# Shaping a minibinder against a MoaF-like protein

A tyrosine stands out in this binding site, a large aromatic residue in a loop otherwise made of glycine, proline and alanine. It belongs to the target, a MoaF-like domain-containing protein from Pseudomonadota, and the binder set against it was a 92-residue minibinder.

Target sequence: MNTNSTPQKPLFAGRSFRVDYDGLSAHNIYSEDGESIHYAIVAGPYAGATGEARCAWQEISEGVYAISWQEADGATVVHVDDFVRGRSMAFFTAADKAFYRMQGPLTALADPSATQR

Starting binder: SKKRKRKPQKISFSRVSPVVKVREALIKTYAEAGSDEEFSKIAKEELLLLMKEGFSKDELEYLFDVRVDVNAGDPELVKIFDLILDALDEIN

Predicted starting complex, target first:
Amino acid sequence: MNTNSTPQKPLFAGRSFRVDYDGLSAHNIYSEDGESIHYAIVAGPYAGATGEARCAWQEISEGVYAISWQEADGATVVHVDDFVRGRSMAFFTAADKAFYRMQGPLTALADPSATQR
Amino acid sequence: SKKRKRKPQKISFSRVSPVVKVREALIKTYAEAGSDEEFSKIAKEELLLLMKEGFSKDELEYLFDVRVDVNAGDPELVKIFDLILDALDEIN
Repeated sequence: MNTNSTPQKPLFAGRSFRVDYDGLSAHNIYSEDGESIHYAIVAGPYAGATGEARCAWQEISEGVYAISWQEADGATVVHVDDFVRGRSMAFFTAADKAFYRMQGPLTALADPSATQR
Repeated sequence: SKKRKRKPQKISFSRVSPVVKVREALIKTYAEAGSDEEFSKIAKEELLLLMKEGFSKDELEYLFDVRVDVNAGDPELVKIFDLILDALDEIN
């Protein structure tokens, strides 16, 4: 599914970010074309979890993106990420249908190389 | 507690979820157990049930060792997770 709304790369392409939600922090690493994500959960009950997926995005206002993906087990994730104000919202439906709504700071990472060691 | 040699594991968010549920239940059980020995027996039984669900010993060791790391500032939780890891070591 290739529903990305612009021909240009999104501003998050090739970059890495930390999100800090209440009870969960993660590092999100986006591919150079912005069409895939690798994540690592680094704090909270799910710390140690990692995954990767192809993602789709749409810029909904300047610097604010809806970013979504489906995990191999069928779980779905939608972010609304405001890269201008540094805030993220996430809507996650797990494979067992548990539903999570999370929000918090979104911070650019300078170097993602150590996130998965 | 003594740091264990960790084998990195690739475990998705959804695969972690059953372990989170067992972990939270064991924390509550520790508060009610009459001894560390009684707790360790209960923990071993729960770990065996997770293994029946398809978790490997390596996956469980990784996930509980991560708990020791992220809770390093809470000695009571570190003790609980070390007891769980010790119980896991006794399986087979």

All structures and outcomes here were computed rather than measured, with each mutation judged by scoring the interface of a predicted complex.

The tyrosine, target Y46, lay in the loop from G44 to A47. In the starting model, F13 on the binder's first helix rested against target I41, Y46, F92 and Y100, while binder V16 and V20 also met Y46. Binder I11 paired its backbone with target T50, and the third helix brought Y62, V66 and R67 alongside target residues 44 to 48. Each step mutated the best design so far, called the parent sequence.

## Step 1: F13N+S14Y

With F13N+S14Y, predicted affinity fell sharply. Both residues sat in the first helix, where F13 had contacted the target's hydrophobic cluster and S14 had hydrogen-bonded to target D73. The variant could not be placed reliably on the target. Asparagine is a small, polar substitute for a phenyl ring, and tyrosine needs far more room than serine, so either mutation could have been responsible. The pair was dropped.

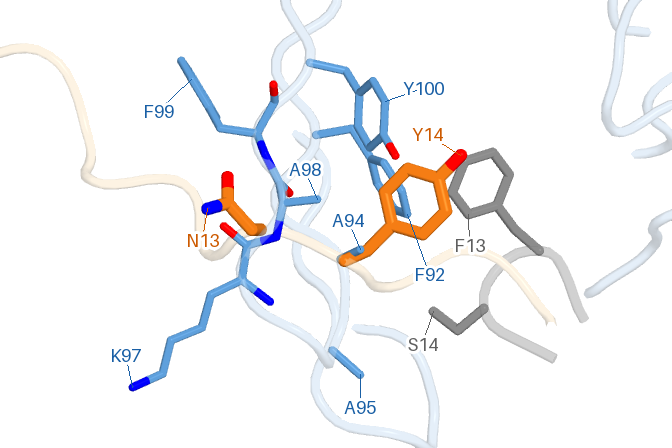
F13N+S14Y laid onto the earlier pose, with old side chains in gray, new ones in orange and target residues, including F92, A94, A95 and Y100, in blue. Here and below, any dashes link polar atoms that lie close in one sampled model; only those that persist from model to model count as bonds in the text.

## Step 2: I11V+K21D

I11V+K21D was far inferior by the score and was discarded. In the parent sequence, loop residue I11 had bonded through its backbone to target T50, and K21 in the first helix had formed a salt bridge with target D96. No dependable binding mode emerged afterwards. Valine retains the same backbone groups, whereas aspartate reverses the charge facing D96, so repulsion was the likelier cause, though K21D was never tested alone.

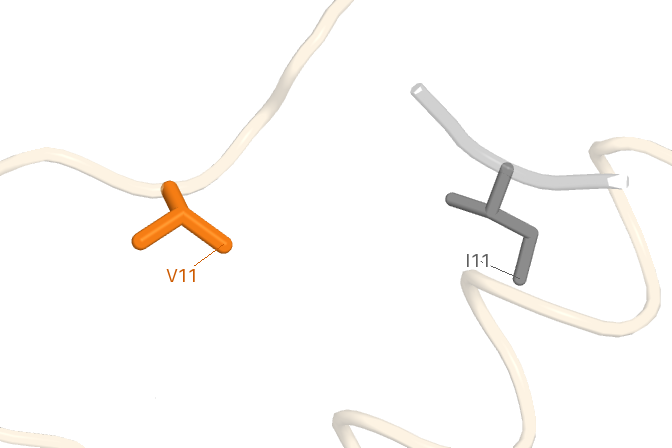
I11V laid onto the earlier pose, with no target residue near enough to be drawn.

## Step 3: S17A+R23M

The modelled interface improved with S17A+R23M. On the first helix, S17 had grazed target Y46 and D96, and A17 grazed only Y46. M23 gave up the arginine's hydrogen bond to the backbone of target P45 and just brushed that residue. Binder R67 also exchanged a bond to the backbone of target G44 for one to A47.

These contacts did not clearly explain the gain. Alanine favors helices and methionine suits a proline neighbor, but their effects were not separated. Both entered the parent sequence.

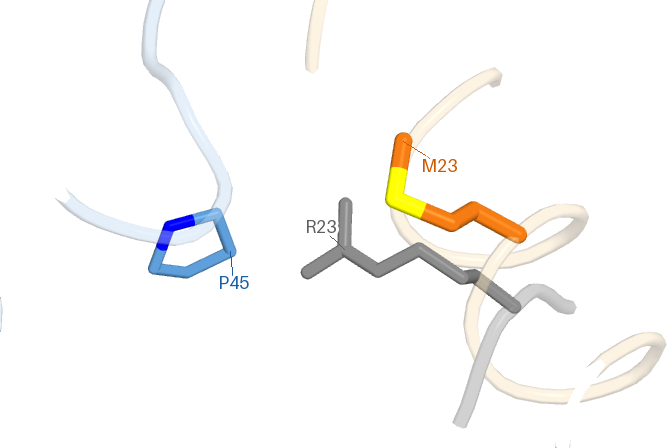
R23M beside target P45.

## Step 4: E24Y

E24Y left predicted affinity essentially unchanged. The glutamate, in the first helix, had made no lasting contact with the target, while the tyrosine lay against target P45. Aromatic rings often pair well with proline, but an added contact need not be a net gain. E24 was retained.

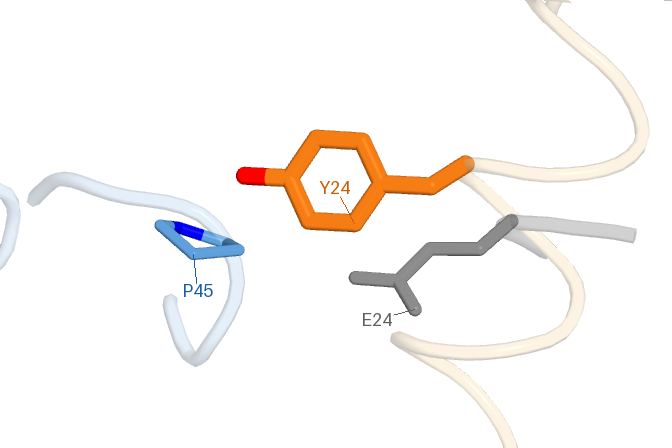
E24Y next to target P45.

## Step 5: I11L

By the score, I11L was about level with the parent sequence. Leucine preserved the loop's backbone hydrogen bond to target T50, as expected for an interaction that does not use the side chain. Elsewhere, binder F13 and R67 gained contact with target Y100 and P45 respectively, and binder V66 lost contact with target G48. The mutation was not carried forward.

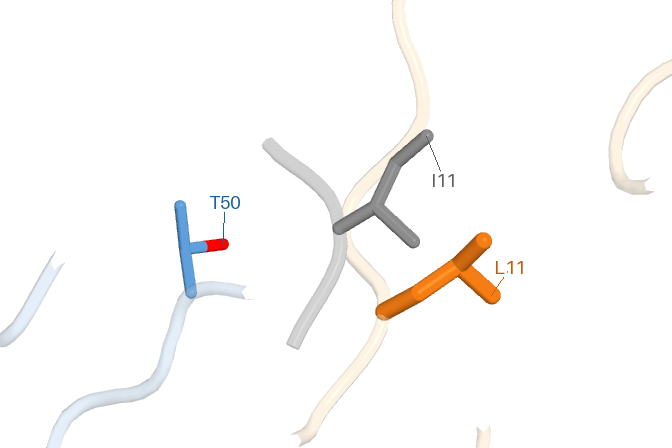
I11L alongside target T50.

## Step 6: V20M+R67V

V20M+R67V was predicted to destabilize the complex severely. V20 in the first helix had nestled against target P45 and Y46, and R67 in the third had hydrogen-bonded to the backbone of target P45 and A47. The variant had no trustworthy placement and was rejected. Methionine might have crowded the loop, and valine could not replace the arginine's bonds, but this step alone could not distinguish the two.

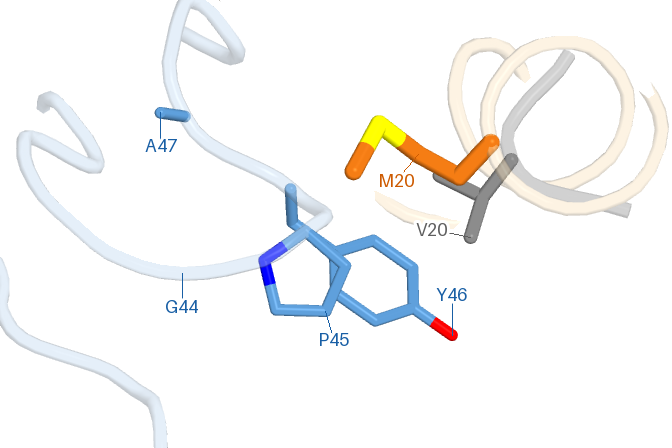
V20M laid onto the earlier pose near target G44, P45, Y46 and A47.

## Step 7: R67V

R67V alone also made predicted affinity fall steeply. The bonds from R67 to the target loop, and its packing against target A47, again gave way to an uncertain pose. Backbone carbonyls need hydrogen-bond donors, and valine's short side chain has none. This mutation was enough to account for the previous result, leaving the effect of V20M unknown. The parent sequence stood.

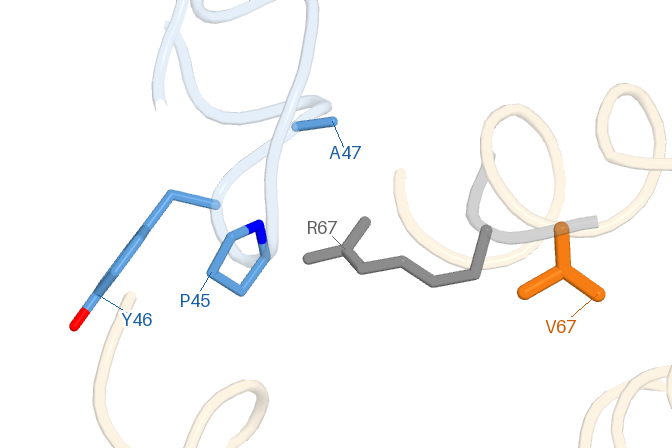
R67V superimposed on the earlier pose beside target P45, Y46 and A47.

## Step 8: S12Y+V70I

The modelled interface deteriorated with S12Y+V70I. Loop residue S12 had only skimmed target Y39, A49 and T50, whereas Y12 leaned on target G51 and A72. In the third helix, V70 had lightly met target V42 and A47, and I70 sat more firmly on A47. The added packing did not explain the loss, although extra bulk may have carried a cost. Neither mutation was kept.

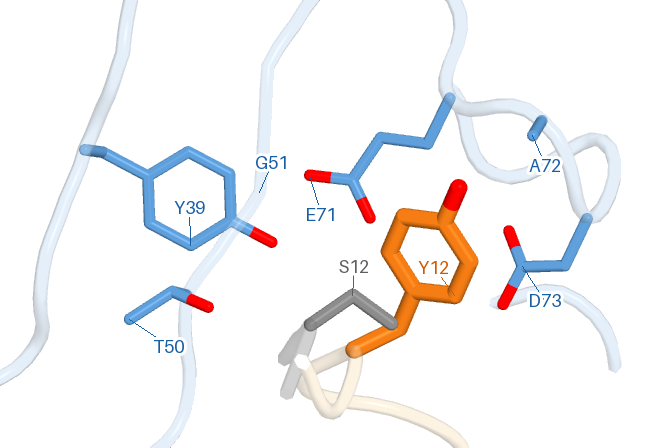
S12Y among target Y39, T50, G51, E71, A72 and D73.

## Step 9: A17F

A17F proved inferior by the score and was set aside. Where alanine had scarcely reached target Y46, phenylalanine extended from the first helix to target Y46, F92 and Y100. Binder S14 also gained contact with target F92, and binder K21 picked up its salt bridge to target D96 again. The contacts alone suggested a benefit. One possibility is that a second ring fitted awkwardly into the region already served by binder F13.

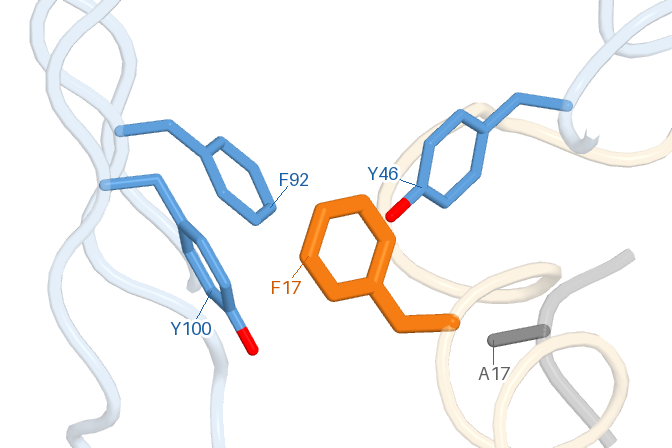
A17F with target Y46, F92 and Y100.

## Step 10: R67Q

With R67Q, predicted affinity rose sharply. Arginine had bonded to the backbone of target P45 and A47 and rested on A47. Glutamine bonded to the backbone of target G44 and P45 and rested on P45. Its amide still donates hydrogen bonds, but from a shorter, neutral side chain with less flexibility to lose, which may have matched this uncharged loop better. R67Q joined S17A+R23M in the parent sequence.

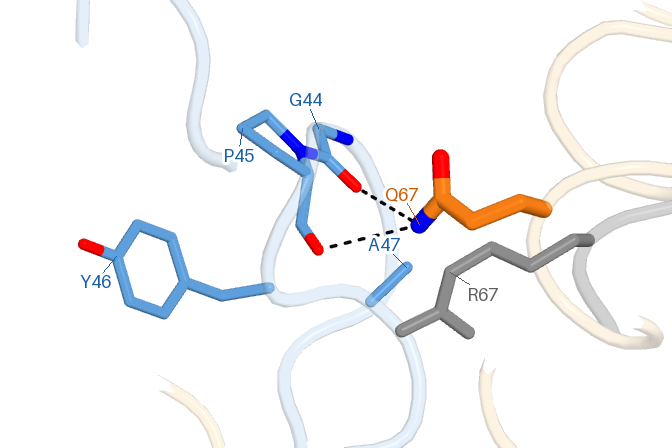
R67Q at the target loop of G44, P45, Y46 and A47.

## Step 11: S14N+L63A

S14N+L63A was predicted to destabilize the complex greatly. N14 still touched target D73 but lacked the serine's hydrogen bond, and A63 in the third helix lost the leucine's faint contact with target A47.

Neighboring contacts shifted too. Binder F13 lost its packing with target L24 and its backbone bond to Y39, engaging target A49 and the T50 backbone instead, while binder V16 lost target A49. This suggested that the start of the first helix had settled less favorably, though neither mutation could be singled out. Both were dropped.

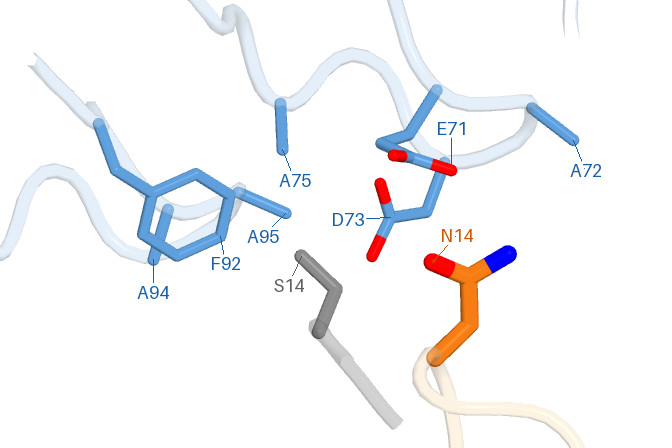
S14N amid target residues including D73, A75, F92, A94 and A95.

## Step 12: Q67F

The modelled interface deteriorated drastically with Q67F. Glutamine had bonded to the backbone of target G44 and P45, and with phenylalanine the binder found no convincing position. A ring could in principle stack on the proline, but it offers the backbone no donor. As with valine, missing hydrogen bonds were a plausible cause, and Q67 stayed.

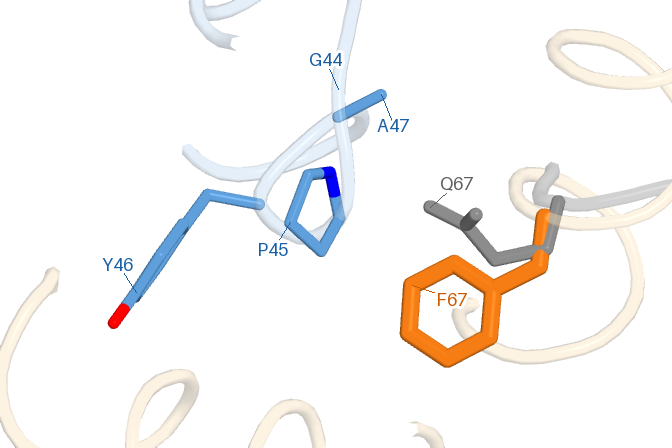
Q67F laid onto the earlier pose by target G44, P45, Y46 and A47.

## Step 13: F13V+Q67L

F13V+Q67L came out far inferior by the score. In the parent sequence, F13 had contacted target L24, Y39, I41, Y46 and F92, while Q67 held the target loop's backbone. The variant's pose was too uncertain for contacts to be assigned. It had both a smaller hydrophobic side chain at 13 and no donor at 67, so both helices may have lost their hold. It was rejected.

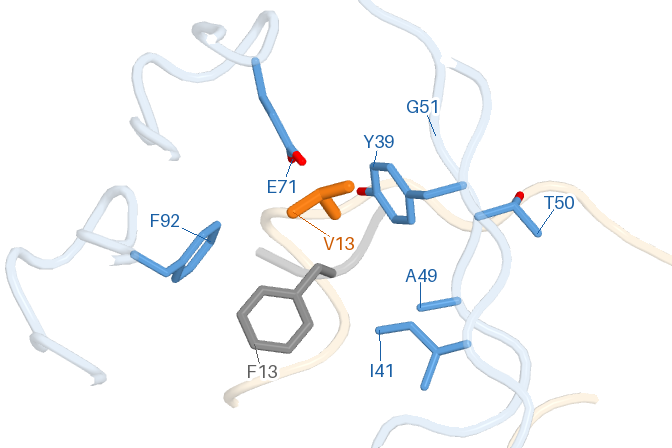
F13V overlaid on the earlier pose, with target residues including Y39, I41, A49 and F92.

## Step 14: I11A+M23V

Predicted affinity fell a long way with I11A+M23V. A11 maintained the backbone bond to target T50, but V23 lost the packing that methionine by now made against target P45. Valine is shorter and less suited to a helix, and alanine may have held the segment around binder position 11 less firmly in an extended shape. Either could have mattered, and neither was adopted.

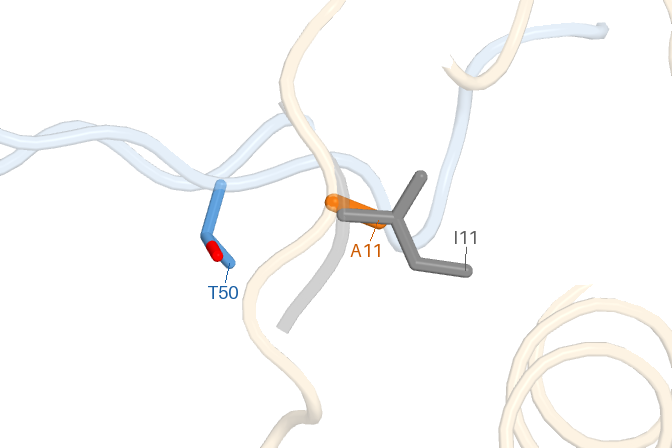
I11A beside target T50.

## Step 15: P18Q

P18Q was predicted to stabilize the complex. Neither residue at this first-helix position made a persistent contact with the target, so the effect was probably indirect. Binder S14 traded its hydrogen bond with target D73 for one to the backbone of target A95, binder A17 settled on target Y46, and binder L63 met target G48.

Proline lacks a backbone amide hydrogen and constrains a helix, so replacing it may have let nearby residues seat better. P18Q was added to the parent sequence.

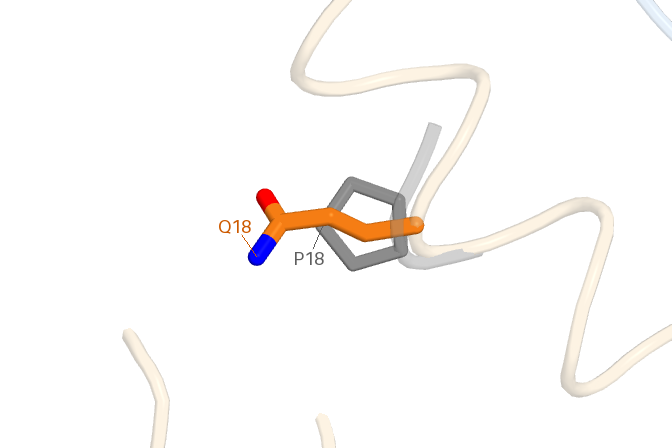
P18Q, with no target residue close enough to be shown.

## Step 16: F13V

On its own, F13V lowered predicted affinity. Phenylalanine had spanned target L24, Y39, I41, Y46, F92 and Y100, whereas valine reached only Y39. The backbone bond to Y39 disappeared, as did the salt bridge from binder K21 to target D96. Hydrophobic character alone was apparently insufficient without the ring's size and flat shape. F13 was kept, and the milder loss here suggested that Q67L had contributed in step 13.

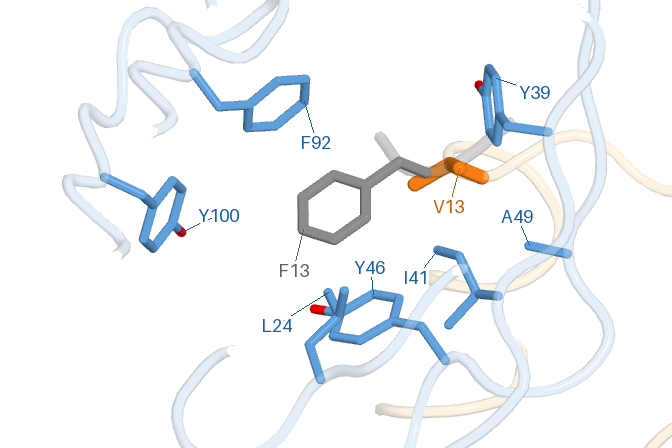
F13V surrounded by target L24, Y39, I41, Y46, A49, F92 and Y100.

## Step 17: V20Q

With V20Q, the modelled interface deteriorated. Glutamine still lay against target P45 and Y46, but binder F13 lost contact with target L24, and binder Y62 lost its hydrogen bond to the backbone of target G48. A longer, polar side chain probably suited these rings less well and may have nudged both helices. V20 was retained.

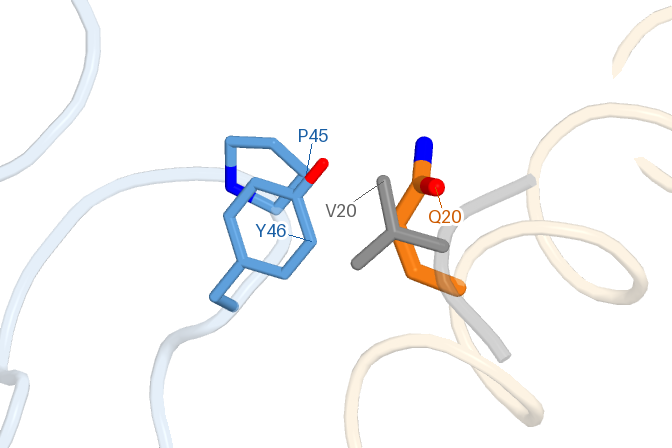
V20Q against target P45 and Y46.

## The final design: S17A+P18Q+R23M+R67Q

The best design carried S17A+P18Q+R23M+R67Q. It was far superior to the start by the score, and its interface was predicted with confidence.

Final binder: SKKRKRKPQKISFSRVAQVVKVMEALIKTYAEAGSDEEFSKIAKEELLLLMKEGFSKDELEYLFDVQVDVNAGDPELVKIFDLILDALDEIN

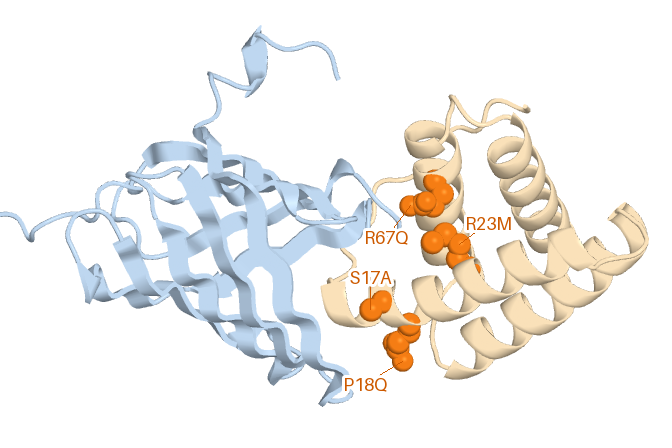
The final complex, with the target in pale blue, the binder in pale orange and the side chains that differ from the start as orange spheres.

## What this target wants from a binder

The predictions favored two anchors. One was a large aromatic side chain at binder position 13, filling the pocket of target L24, Y39, I41, Y46, F92 and Y100. The other was a hydrogen-bond donor at binder position 67, facing the target backbone around G44 and P45, with glutamine much preferred to arginine.

Around them, the models favored nonpolar cover for target P45 and Y46, supplied by binder V16, A17, V20 and M23, and glutamine over proline at binder position 18. Binder Y62, L63 and V66 lay over target G48. Polar links completed the final interface: binder K10 and K21 formed salt bridges with target E52 and D96, binder I11 paired with the backbone of target T50, and binder S12 and S14 bonded to target D73 and the A95 backbone.

In the binder, the predictions argued against a hydrophobic residue at 67, a small one at 13, a bulky ring at 17 and a longer, polar one at 20. Larger residues at 12 and 14, an acid at 21 and valine at 23 were also suspect, although each was tested only alongside another mutation.